The target was an endoplasmic reticulum lectin from Bilateria, possibly just one domain of it. Its site centered on two exposed β-strand edges, the hydrophobic side chains between them, and the neighboring loops and helix.

Target sequence: MTKGVGWWKYEFCYGKHVHQYHEDKDSGKTSVVVGTWNQEEHIEWAKKNTARAYHLQDDGTQTVRMVSHFYGNGDICDITDKPRQVTVKLKCKESDSPHAVTVYMLEPHSCQYILGVESPVICKILDTADENGLLSLPN

The starting design, a 94-residue minibinder: RESLLDRLRRNRRLIFLFVFEADEDGDWYVEVELPEDDDEIDVEADLTPAGNGTFRFSGDFEDDNGTPYRIDFTVELPPDNGLFRFTLELERLD

A model of the two together, with the target as the first chain:
Amino acid sequence: MTKGVGWWKYEFCYGKHVHQYHEDKDSGKTSVVVGTWNQEEHIEWAKKNTARAYHLQDDGTQTVRMVSHFYGNGDICDITDKPRQVTVKLKCKESDSPHAVTVYMLEPHSCQYILGVESPVICKILDTADENGLLSLPN
Amino acid sequence: RESLLDRLRRNRRLIFLFVFEADEDGDWYVEVELPEDDDEIDVEADLTPAGNGTFRFSGDFEDDNGTPYRIDFTVELPPDNGLFRFTLELERLD
């Protein structure tokens, strides 16, 4: 088997889920729910975790630079015997390229993930964030 | 200062990194890093914006061993589409 990748797919649907898929000639298909959105669960999570991150402006006021959204209830992890979970971080990043996008995914601890998205487009969306990091799309 | 890529590599639990941006001449490029053999896969390909807040990239590349792959990337950005959605698909072509 060469480098082990027949087919891979990663999917993030805001407000719905994060999925990972893999198909290999020898192993067949696997599908993993990494996390599922539930607003009440996120709000409860936000009571114990920072859902909005700020930096001080020149005058000492805070500026929202990112939001973090909790997606729990993923597929049970064989290593931990607990559901997978992912924290989705949507970050404002200024760029000369207005449609630049960086997407990354980490697994700092077994079956606990971070999915980061950085883009100048996110900067405007973050202005709508409430205290729980929930966003409102403009009409 | 330490770059985002350097911080992610220090984690050792990187699953993927996908960077999509234009250079100073307005030419778009894509960088993909996958962790399977600690090899990086750098891809240069023409990008085709789909319009209406949707961006698509499709390109073919080879890893260090000459194995051919296809990358398909789609991102839908608010407000035009209402939902932020991301799909990265990687397929071995041989």
């Amino acid at each position: 088997m060469t480098k082990g990748v027949g087919w891979w797919k990663y999917e993030f649907c805001y407000g719905k889920h994060v999925h990972q898929y893999h198909e290999d000639k020898d192993s067949g298909k696997t599908s993993v729910v990494v996390g599922t959105w539930n607003q009440e669960e996120h709000i409860e999570w936000a009571k114990k975790n920072t859902a909005r991150a700020y930096h001080l402006q020149d005058d000492g006021t805070q500026t929202v630079r990112m939001v973090s959204h909790f997606y729990g209830n993923g597929d049970i992890c064989d290593i931990t015997d607990k559901p997978r979970q992912v924290t989705v971080k949507l970050k404002c990043k200024e760029s000369d390229s207005p449609h630049a996008v960086t997407v990354y995914m980490l697994e700092p601890h077994s079956c606990q993930y971070i999915l980061g998205v950085e883009s100048p487009v996110i900067c405007k969306i973050l202005d709508t964030a409430d205290e729980n990091g929930l966003l409102s799309l403009p009409n | 200062r330490e770059s985002l890529l350097d911080r992610l590599r220090r984690n050792r639990r990187l699953i993927f990194l996908f960077v999509f941006e234009a250079d100073e001449d307005g030419d778009w490029y894509v960088e993909v890093e996958l962790p399977e053999d600690d090899d990086e896969i750098d891809v240069e390909a023409d990008l085709t914006p789909a319009g209406n807040g949707t961006f698509r990239f499709s390109g073919d590349f080879e890893d260090d061993n000459g194995t051919p792959y296809r990358i398909d990337f789609t991102v839908e950005l608010p407000p035009d589409n209402g939902l932020f959605r991301f799909t990265l698909e990687l397929e071995r072509l041989d």

Nothing was measured in a lab: a prediction model supplied the structures, and its assessment of the interface decided each outcome.

At the start, the binder's first strand, from Ile15 to Phe20, paired with the backbone of target Met105, Val103 and Val101. Its sixth strand and the preceding loop, from Phe84 to Arg92, ran along target Tyr14 to Gly6, while its helix rested on target Tyr104 and Leu106. This design began as the current lead.

The first trial, p.Val19Tyr, left predicted affinity about the same. On the first strand, valine had only grazed target Val101 and Thr102, whereas tyrosine lay against Thr102. The closer contact brought no evident benefit, and the mutation was not kept.

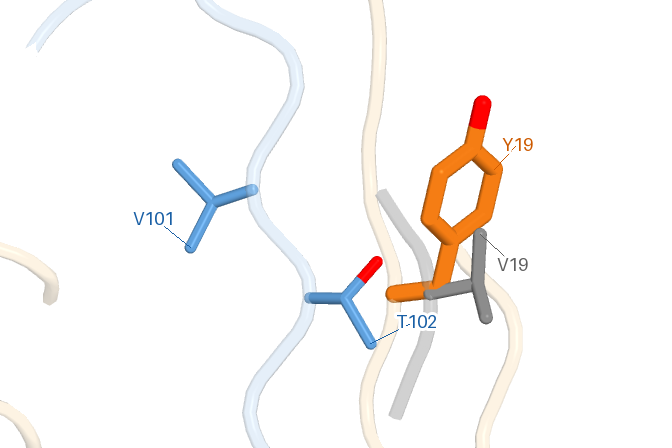
The p.Val19Tyr site, with the old side chain gray, the new one orange, and target Val101 and Thr102 blue. Only one of the repeated predictions is pictured each time, with dashes for its possible hydrogen bonds; a bond that most other predictions lack is treated as absent in the text.

In the sixth strand, p.Phe86Ala was computed to be neutral. Removing the ring cost the contact with target Val103, but alanine still touched target Phe12 and hydrogen-bonded to its backbone. The ring appeared dispensable in this setting, and the current lead stood.

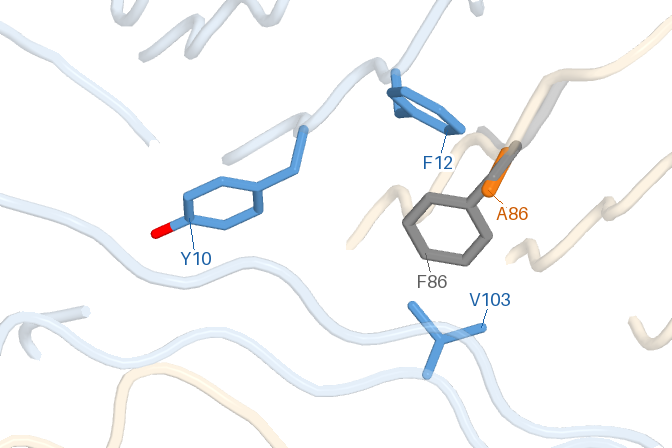
Binder p.Phe86Ala beside target Tyr10, Phe12 and Val103.

The combination p.Phe16Met + p.Asp64Ala + p.Phe86His + p.Leu90Lys was a far poorer predicted binder, and could not be placed reliably on the target. Binder Phe16 had nestled among target Tyr10, Val103, Tyr104 and Met105, and binder Leu90 against target Trp8; the loop aspartate had no lasting contact. Altering the hydrophobic faces of both pairing strands may have been too disruptive, though no single mutation could be blamed.

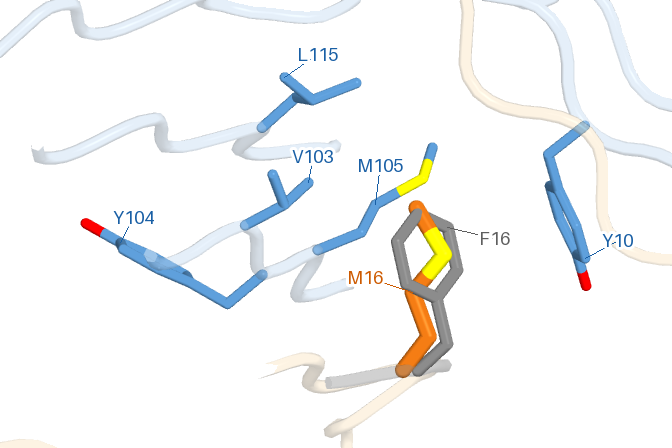
The p.Phe16Met site among target Tyr10, Val103, Tyr104, Met105 and Leu115.

With p.Phe18Arg + p.Glu21Gly + p.Phe55Glu + p.Asn65Tyr, predicted affinity decreased. Binder Arg18 leaned on target Thr102 and lacked phenylalanine's backbone bond to target Val103. Glycine scarcely reached target Ala100, glutamate gave up target His99, and binder position 65 stayed clear of the interface. The binder also shifted, its Leu8 leaving target Tyr104 and Leu106, which suggested a loosened hold on this edge.

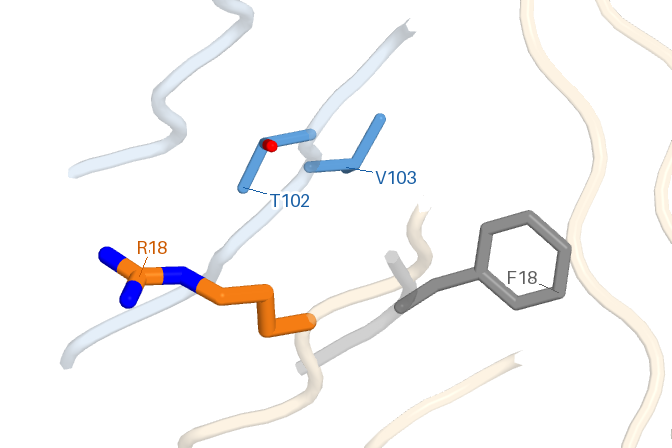
Binder p.Phe18Arg with target Thr102 and Val103.

The loop pair p.Leu83Pro + p.Phe84Leu gave an equivalent predicted binder and was set aside. Proline lost only glancing contacts. Binder Leu84 preserved the backbone bond to target Tyr14 and the packing on target Phe12, while exchanging target Val117 for contact with target Tyr14 and Leu90, apparently an even trade.

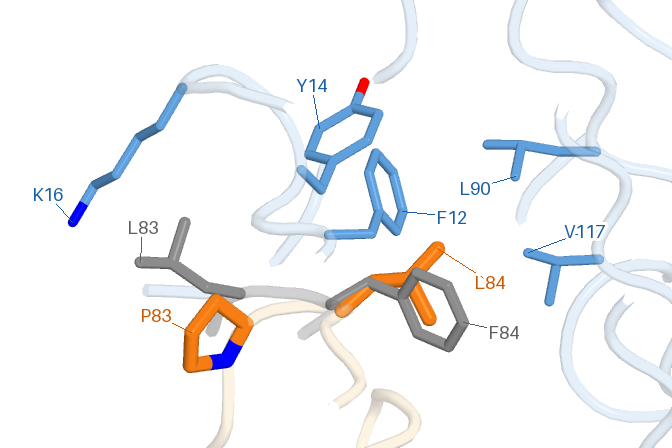
Binder p.Leu83Pro + p.Phe84Leu near target Phe12, Tyr14, Lys16, Leu90 and Val117.

In the same loop, p.Asn81Leu was computed to be favorable. Asparagine had found no steady partner, but leucine reached Ile125 on the target's helix, and binder Leu77 gained contact with target Val101. A nonpolar side chain probably suited this aliphatic surface better than an amide, which is costly to remove from water. This design became the current lead.

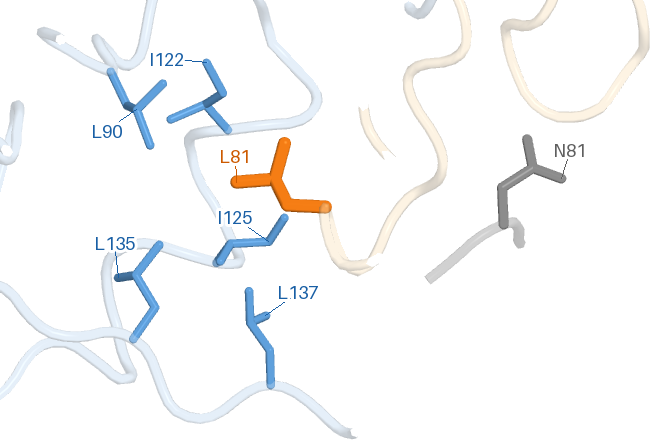
Binder p.Asn81Leu near target Ile122, Ile125, Leu135 and Leu137, with the old binder superposed on the new pose.

Next came p.Thr87Val, a poorer predicted binder than the current lead. This sixth-strand threonine had lain against target Glu11; valine touched both target Lys9 and Glu11, while binder Leu4 lost target Tyr104. Since the swap replaced a hydroxyl with a methyl at similar size, those charged neighbors may have preferred a polar partner.

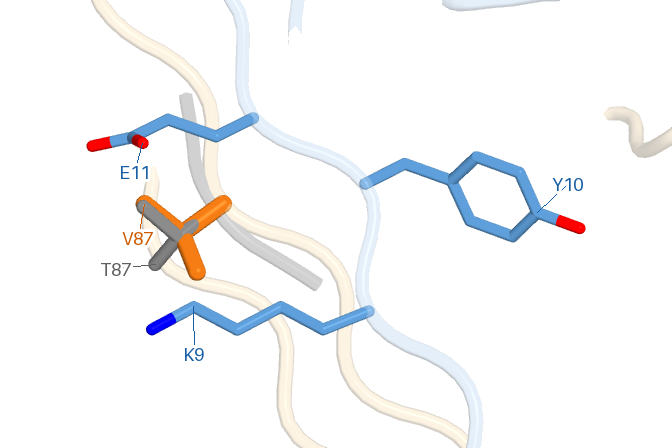
The p.Thr87Val site opposite target Lys9, Tyr10 and Glu11.

On the binder's helix, p.Leu4His made little difference to predicted affinity and was not retained. Packing against target Tyr104 gave way to a hydrogen bond with target Glu118, and binder Asn11 gained contact with target Leu106 as binder Ile15 lost it. The gains and losses seemed to cancel.

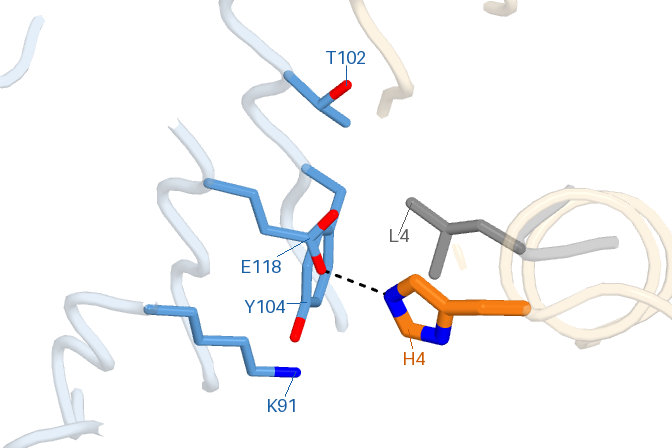
Binder p.Leu4His with target Lys91, Thr102, Tyr104 and Glu118.

For p.Leu4Arg + p.Phe18Leu + p.Glu21Ser + p.Arg85Glu, predicted affinity decreased sharply. Binder Arg4 formed a salt bridge with target Glu118 and a hydrogen bond with target Tyr104, but approached the like charge of target Lys91. Leucine kept the backbone bond to target Val103, and glutamate still lay on target Cys13. Serine hardly met target Ala100, and binder Phe20 stopped packing against target Val101. Repulsion or a looser first strand could have outweighed the new bonds.

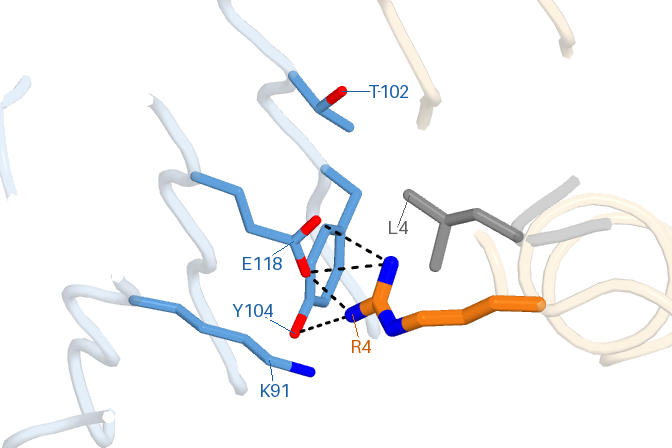
Binder p.Leu4Arg with target Lys91, Thr102, Tyr104 and Glu118.

The set p.Asp6Glu + p.Glu62Val + p.Asp80Pro + p.Phe86Leu was computed to be strongly unfavorable. Binder positions 6 and 62 had no stable target contact before or after, and proline lost faint contacts with target Ile125, Leu137 and Pro138. Leucine kept target Val103 and added target Phe12 and Val117, although packing on target Val101 and Glu11 was lost elsewhere. The contacts did not explain so large a drop; proline may have strained the loop carrying binder Leu81.

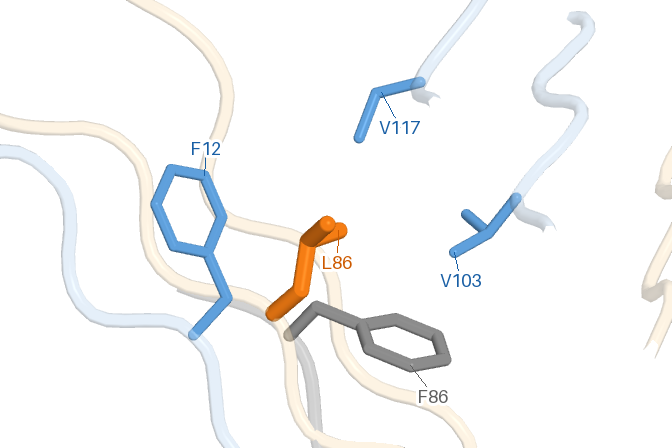
The p.Phe86Leu site beside target Phe12, Val103 and Val117.

The trial of p.Phe16Val + p.Glu21Asp + p.Leu88Gln + p.Leu90Gln produced a much poorer predicted binder, with no dependable model of the complex. It shortened the side chains facing target Tyr10 and Ala100, and put amides at the positions paired with target Tyr10 and Trp8. As in the earlier combination involving binder positions 16 and 90, lost hydrophobic bulk was a plausible cause.

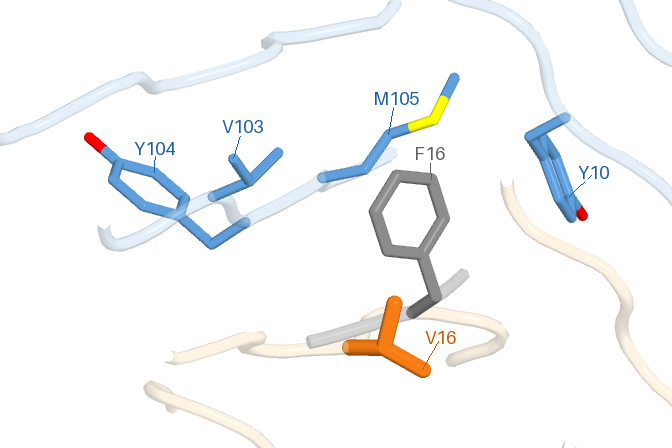
Binder p.Phe16Val among target Tyr10, Val103, Tyr104 and Met105.

After p.Leu4Asn + p.Val19Ile + p.Phe84Ile + p.Leu90Glu, predicted affinity decreased greatly. Asparagine let go of target Tyr104, and binder Ile84 held target Tyr14 but lost target Phe12 and Val117. Binder Ile19 met target Thr102, while glutamate formed a salt bridge with target Lys3 and lay against target Trp8. Binder Glu89 also lost its hydrogen bond to target Trp7. Reduced packing and a charge beside an aromatic ring may both have contributed.

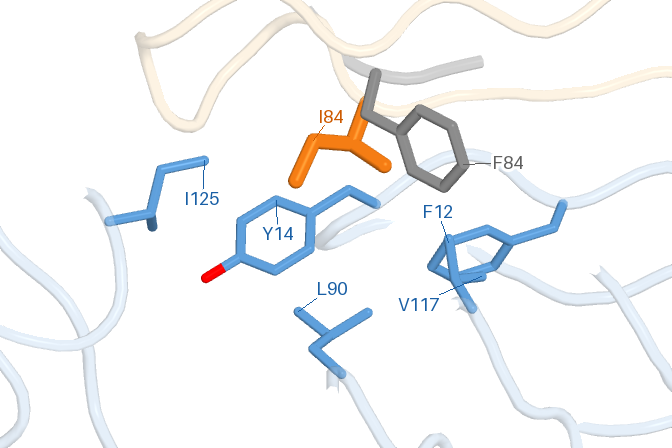
Binder p.Phe84Ile near target Phe12, Tyr14, Leu90, Val117 and Ile125.

The adjacent mutations p.Leu88Phe + p.Glu89Asp were computed to be highly unfavorable. Leucine had paired with target Tyr10, and glutamate had hydrogen-bonded to target Trp7; neither replacement held a steady contact. Backbone bonds from binder Leu90 and Arg92 to target Trp8 and Gly6 vanished too. The end of the sixth strand seemed to have peeled away, whether from the larger ring, the shorter acid or both.

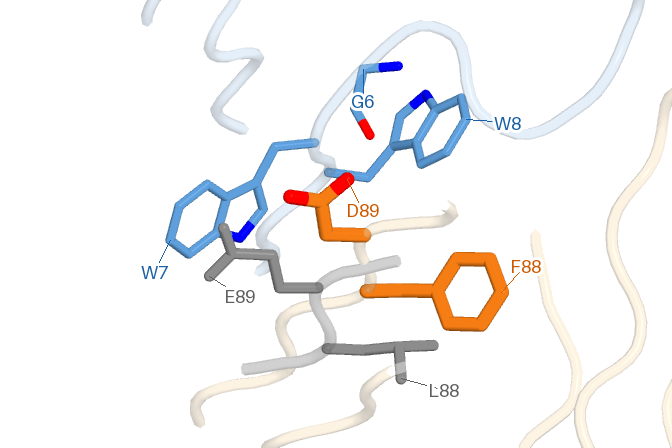
Binder p.Leu88Phe + p.Glu89Asp with target Gly6, Trp7 and Trp8, the old binder overlaid on the new pose.

The pair p.Phe16Trp + p.Arg92Gln made a far poorer predicted binder. Tryptophan retained phenylalanine's partners and also reached target Leu115. Glutamine stayed paired with target Gly6 but traded target Thr2 and Lys3 for Gly4. Elsewhere binder Leu77 left target Val101 while other packing appeared, so the contacts offered no clear explanation.

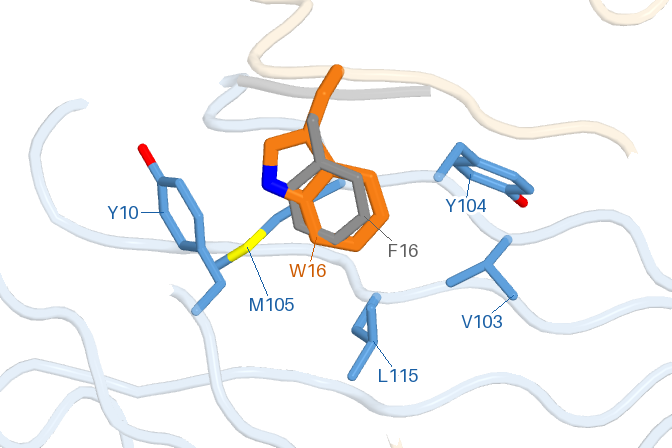
The p.Phe16Trp site among target Tyr10, Val103, Tyr104, Met105 and Leu115.

With p.Ile15Pro + p.Asp39Glu, predicted affinity decreased steeply, and no convincing binding arrangement emerged. Binder Asp39 had been outside the interface, whereas binder Ile15 had touched target Tyr10, Met105, Leu106, Glu107 and Tyr113 and bonded to the Met105 backbone. Proline lacks an amide hydrogen and fits strands poorly, making it the likelier cause, though it was not tested alone.

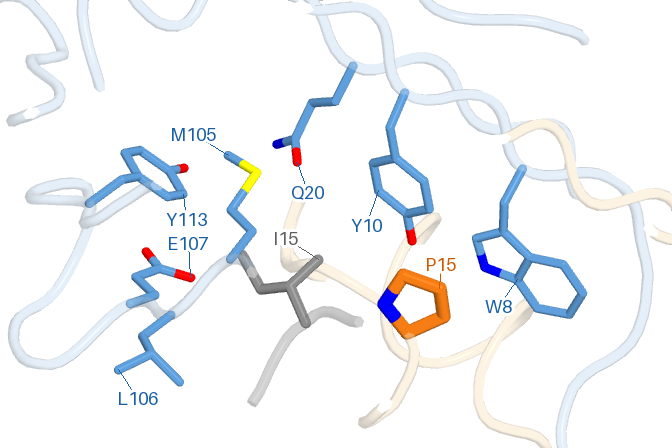
Binder p.Ile15Pro, laid onto the earlier design's pose, near target Tyr10, Met105, Leu106, Glu107 and Tyr113.

The combination p.Phe20Ile + p.Asp37Pro + p.Phe84Leu + p.Leu90Ile was a better predicted binder and became the current lead. Binder Ile20, Leu84 and Ile90 preserved the backbone bonds to target Val101, Tyr14 and Trp8, respectively, and Ile90 added packing on that tryptophan. Leucine gave up target Val117, and proline a faint contact with target Lys3. Binder Leu17, Phe55 and Phe73 gained packing, though the hydrogen bond to target Trp7 disappeared. Isoleucine's preference for strands may have helped, but the credit could not be divided.

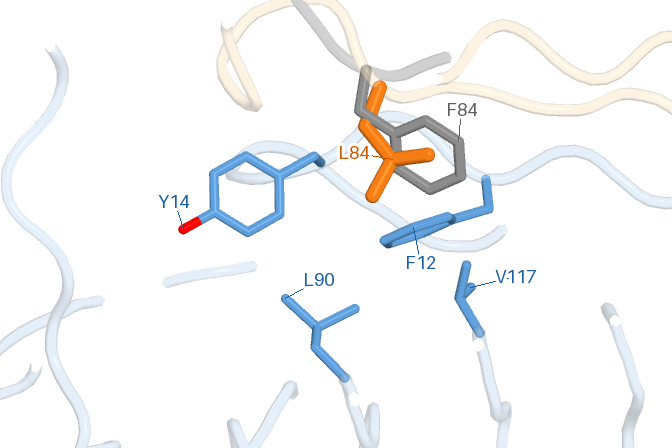
Binder p.Phe84Leu beside target Phe12, Tyr14, Leu90 and Val117.

In the fifth strand, p.Val75Leu was computed to be unfavorable. Both residues touched target Val101, but with leucine, binder Trp28 lost target Ala100 and binder Ile90 no longer packed against target Trp8. The longer side chain perhaps displaced its surroundings without gaining a new partner.

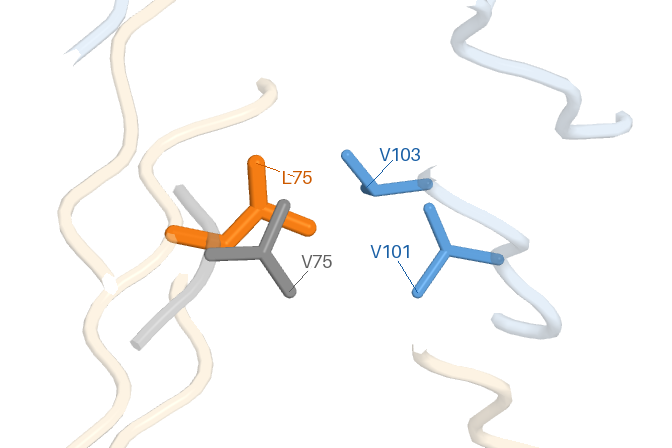
The p.Val75Leu site facing target Val101 and Val103.

With p.Asn11Gln + p.Glu36Val, predicted affinity increased, and both mutations entered the current lead. Neither original residue had steadily contacted the target. Glutamine, on the helix, merely brushed target Leu106, while valine, on the second strand, settled against target Trp8. Binder Glu89 regained its hydrogen bond to target Trp7 and lost a salt bridge to target Lys9. Nonpolar cover for Trp8 seemed the likeliest benefit, although neither mutation was isolated.

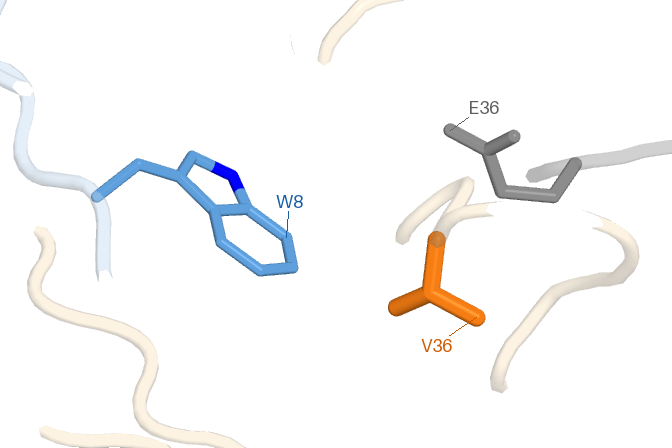
Binder p.Glu36Val beside target Trp8, with the old binder superposed on the new pose.

The mutation p.Phe73Met left predicted affinity essentially unchanged and was not adopted. Methionine lost the fifth-strand ring's contact with target Val103, and binder Phe86 and Thr87 drew away from target Leu115 and Lys9, respectively. These contacts apparently contributed little on balance.

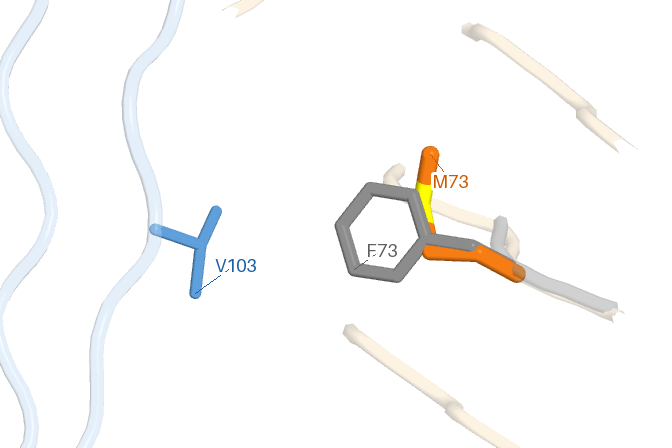
Binder p.Phe73Met with target Val103.

The best design overall carried p.Asn11Gln + p.Phe20Ile + p.Glu36Val + p.Asp37Pro + p.Asn81Leu + p.Phe84Leu + p.Leu90Ile. It was a far better predicted binder than the start, with a confidently modelled interface.

Final sequence: RESLLDRLRRQRRLIFLFVIEADEDGDWYVEVELPVPDDEIDVEADLTPAGNGTFRFSGDFEDDNGTPYRIDFTVELPPDLGLLRFTLEIERLD

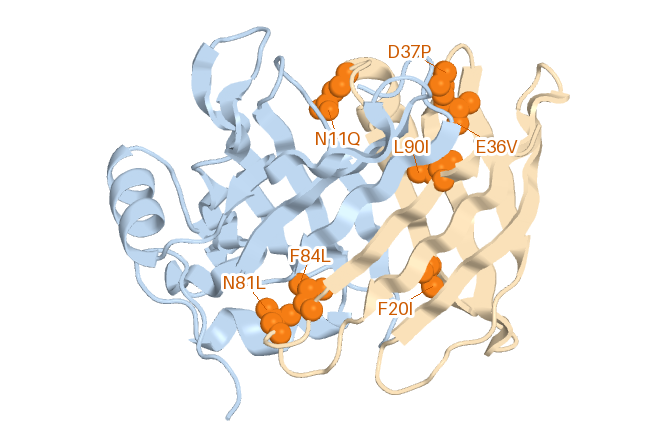
The whole final complex, with the target pale blue, the binder pale orange, and side chains that differ from the start as orange spheres.

Against this target, the predictions favored backbone pairing along both strand edges, through binder positions 15, 16, 18 and 20 on one side and 84, 86, 88, 90 and 92 on the other. They favored nonpolar side chains around that framework: binder Ile15, Phe16 and Leu88 at target Tyr10, binder Ile20 and a compact Val75 at target Val101, binder Leu84 at target Phe12, and binder Val36, Pro37 and Ile90 around target Trp8. Binder Leu81, reaching target Ile125, was the only gain traced to a single mutation. Polar residues appeared to suit binder positions 87 and 89, facing target Glu11, Lys9 and Trp7, while binder positions 4, 19, 73 and 86 each tolerated a single substitution.

The predictions argued against valine at binder position 87 and leucine at 75. Less certainly, because the mutations came in groups, they disfavored proline at binder position 15, replacing Phe16 or Phe18, polar or charged residues at 88 and 90, and a bulkier 88 alongside a shorter 89.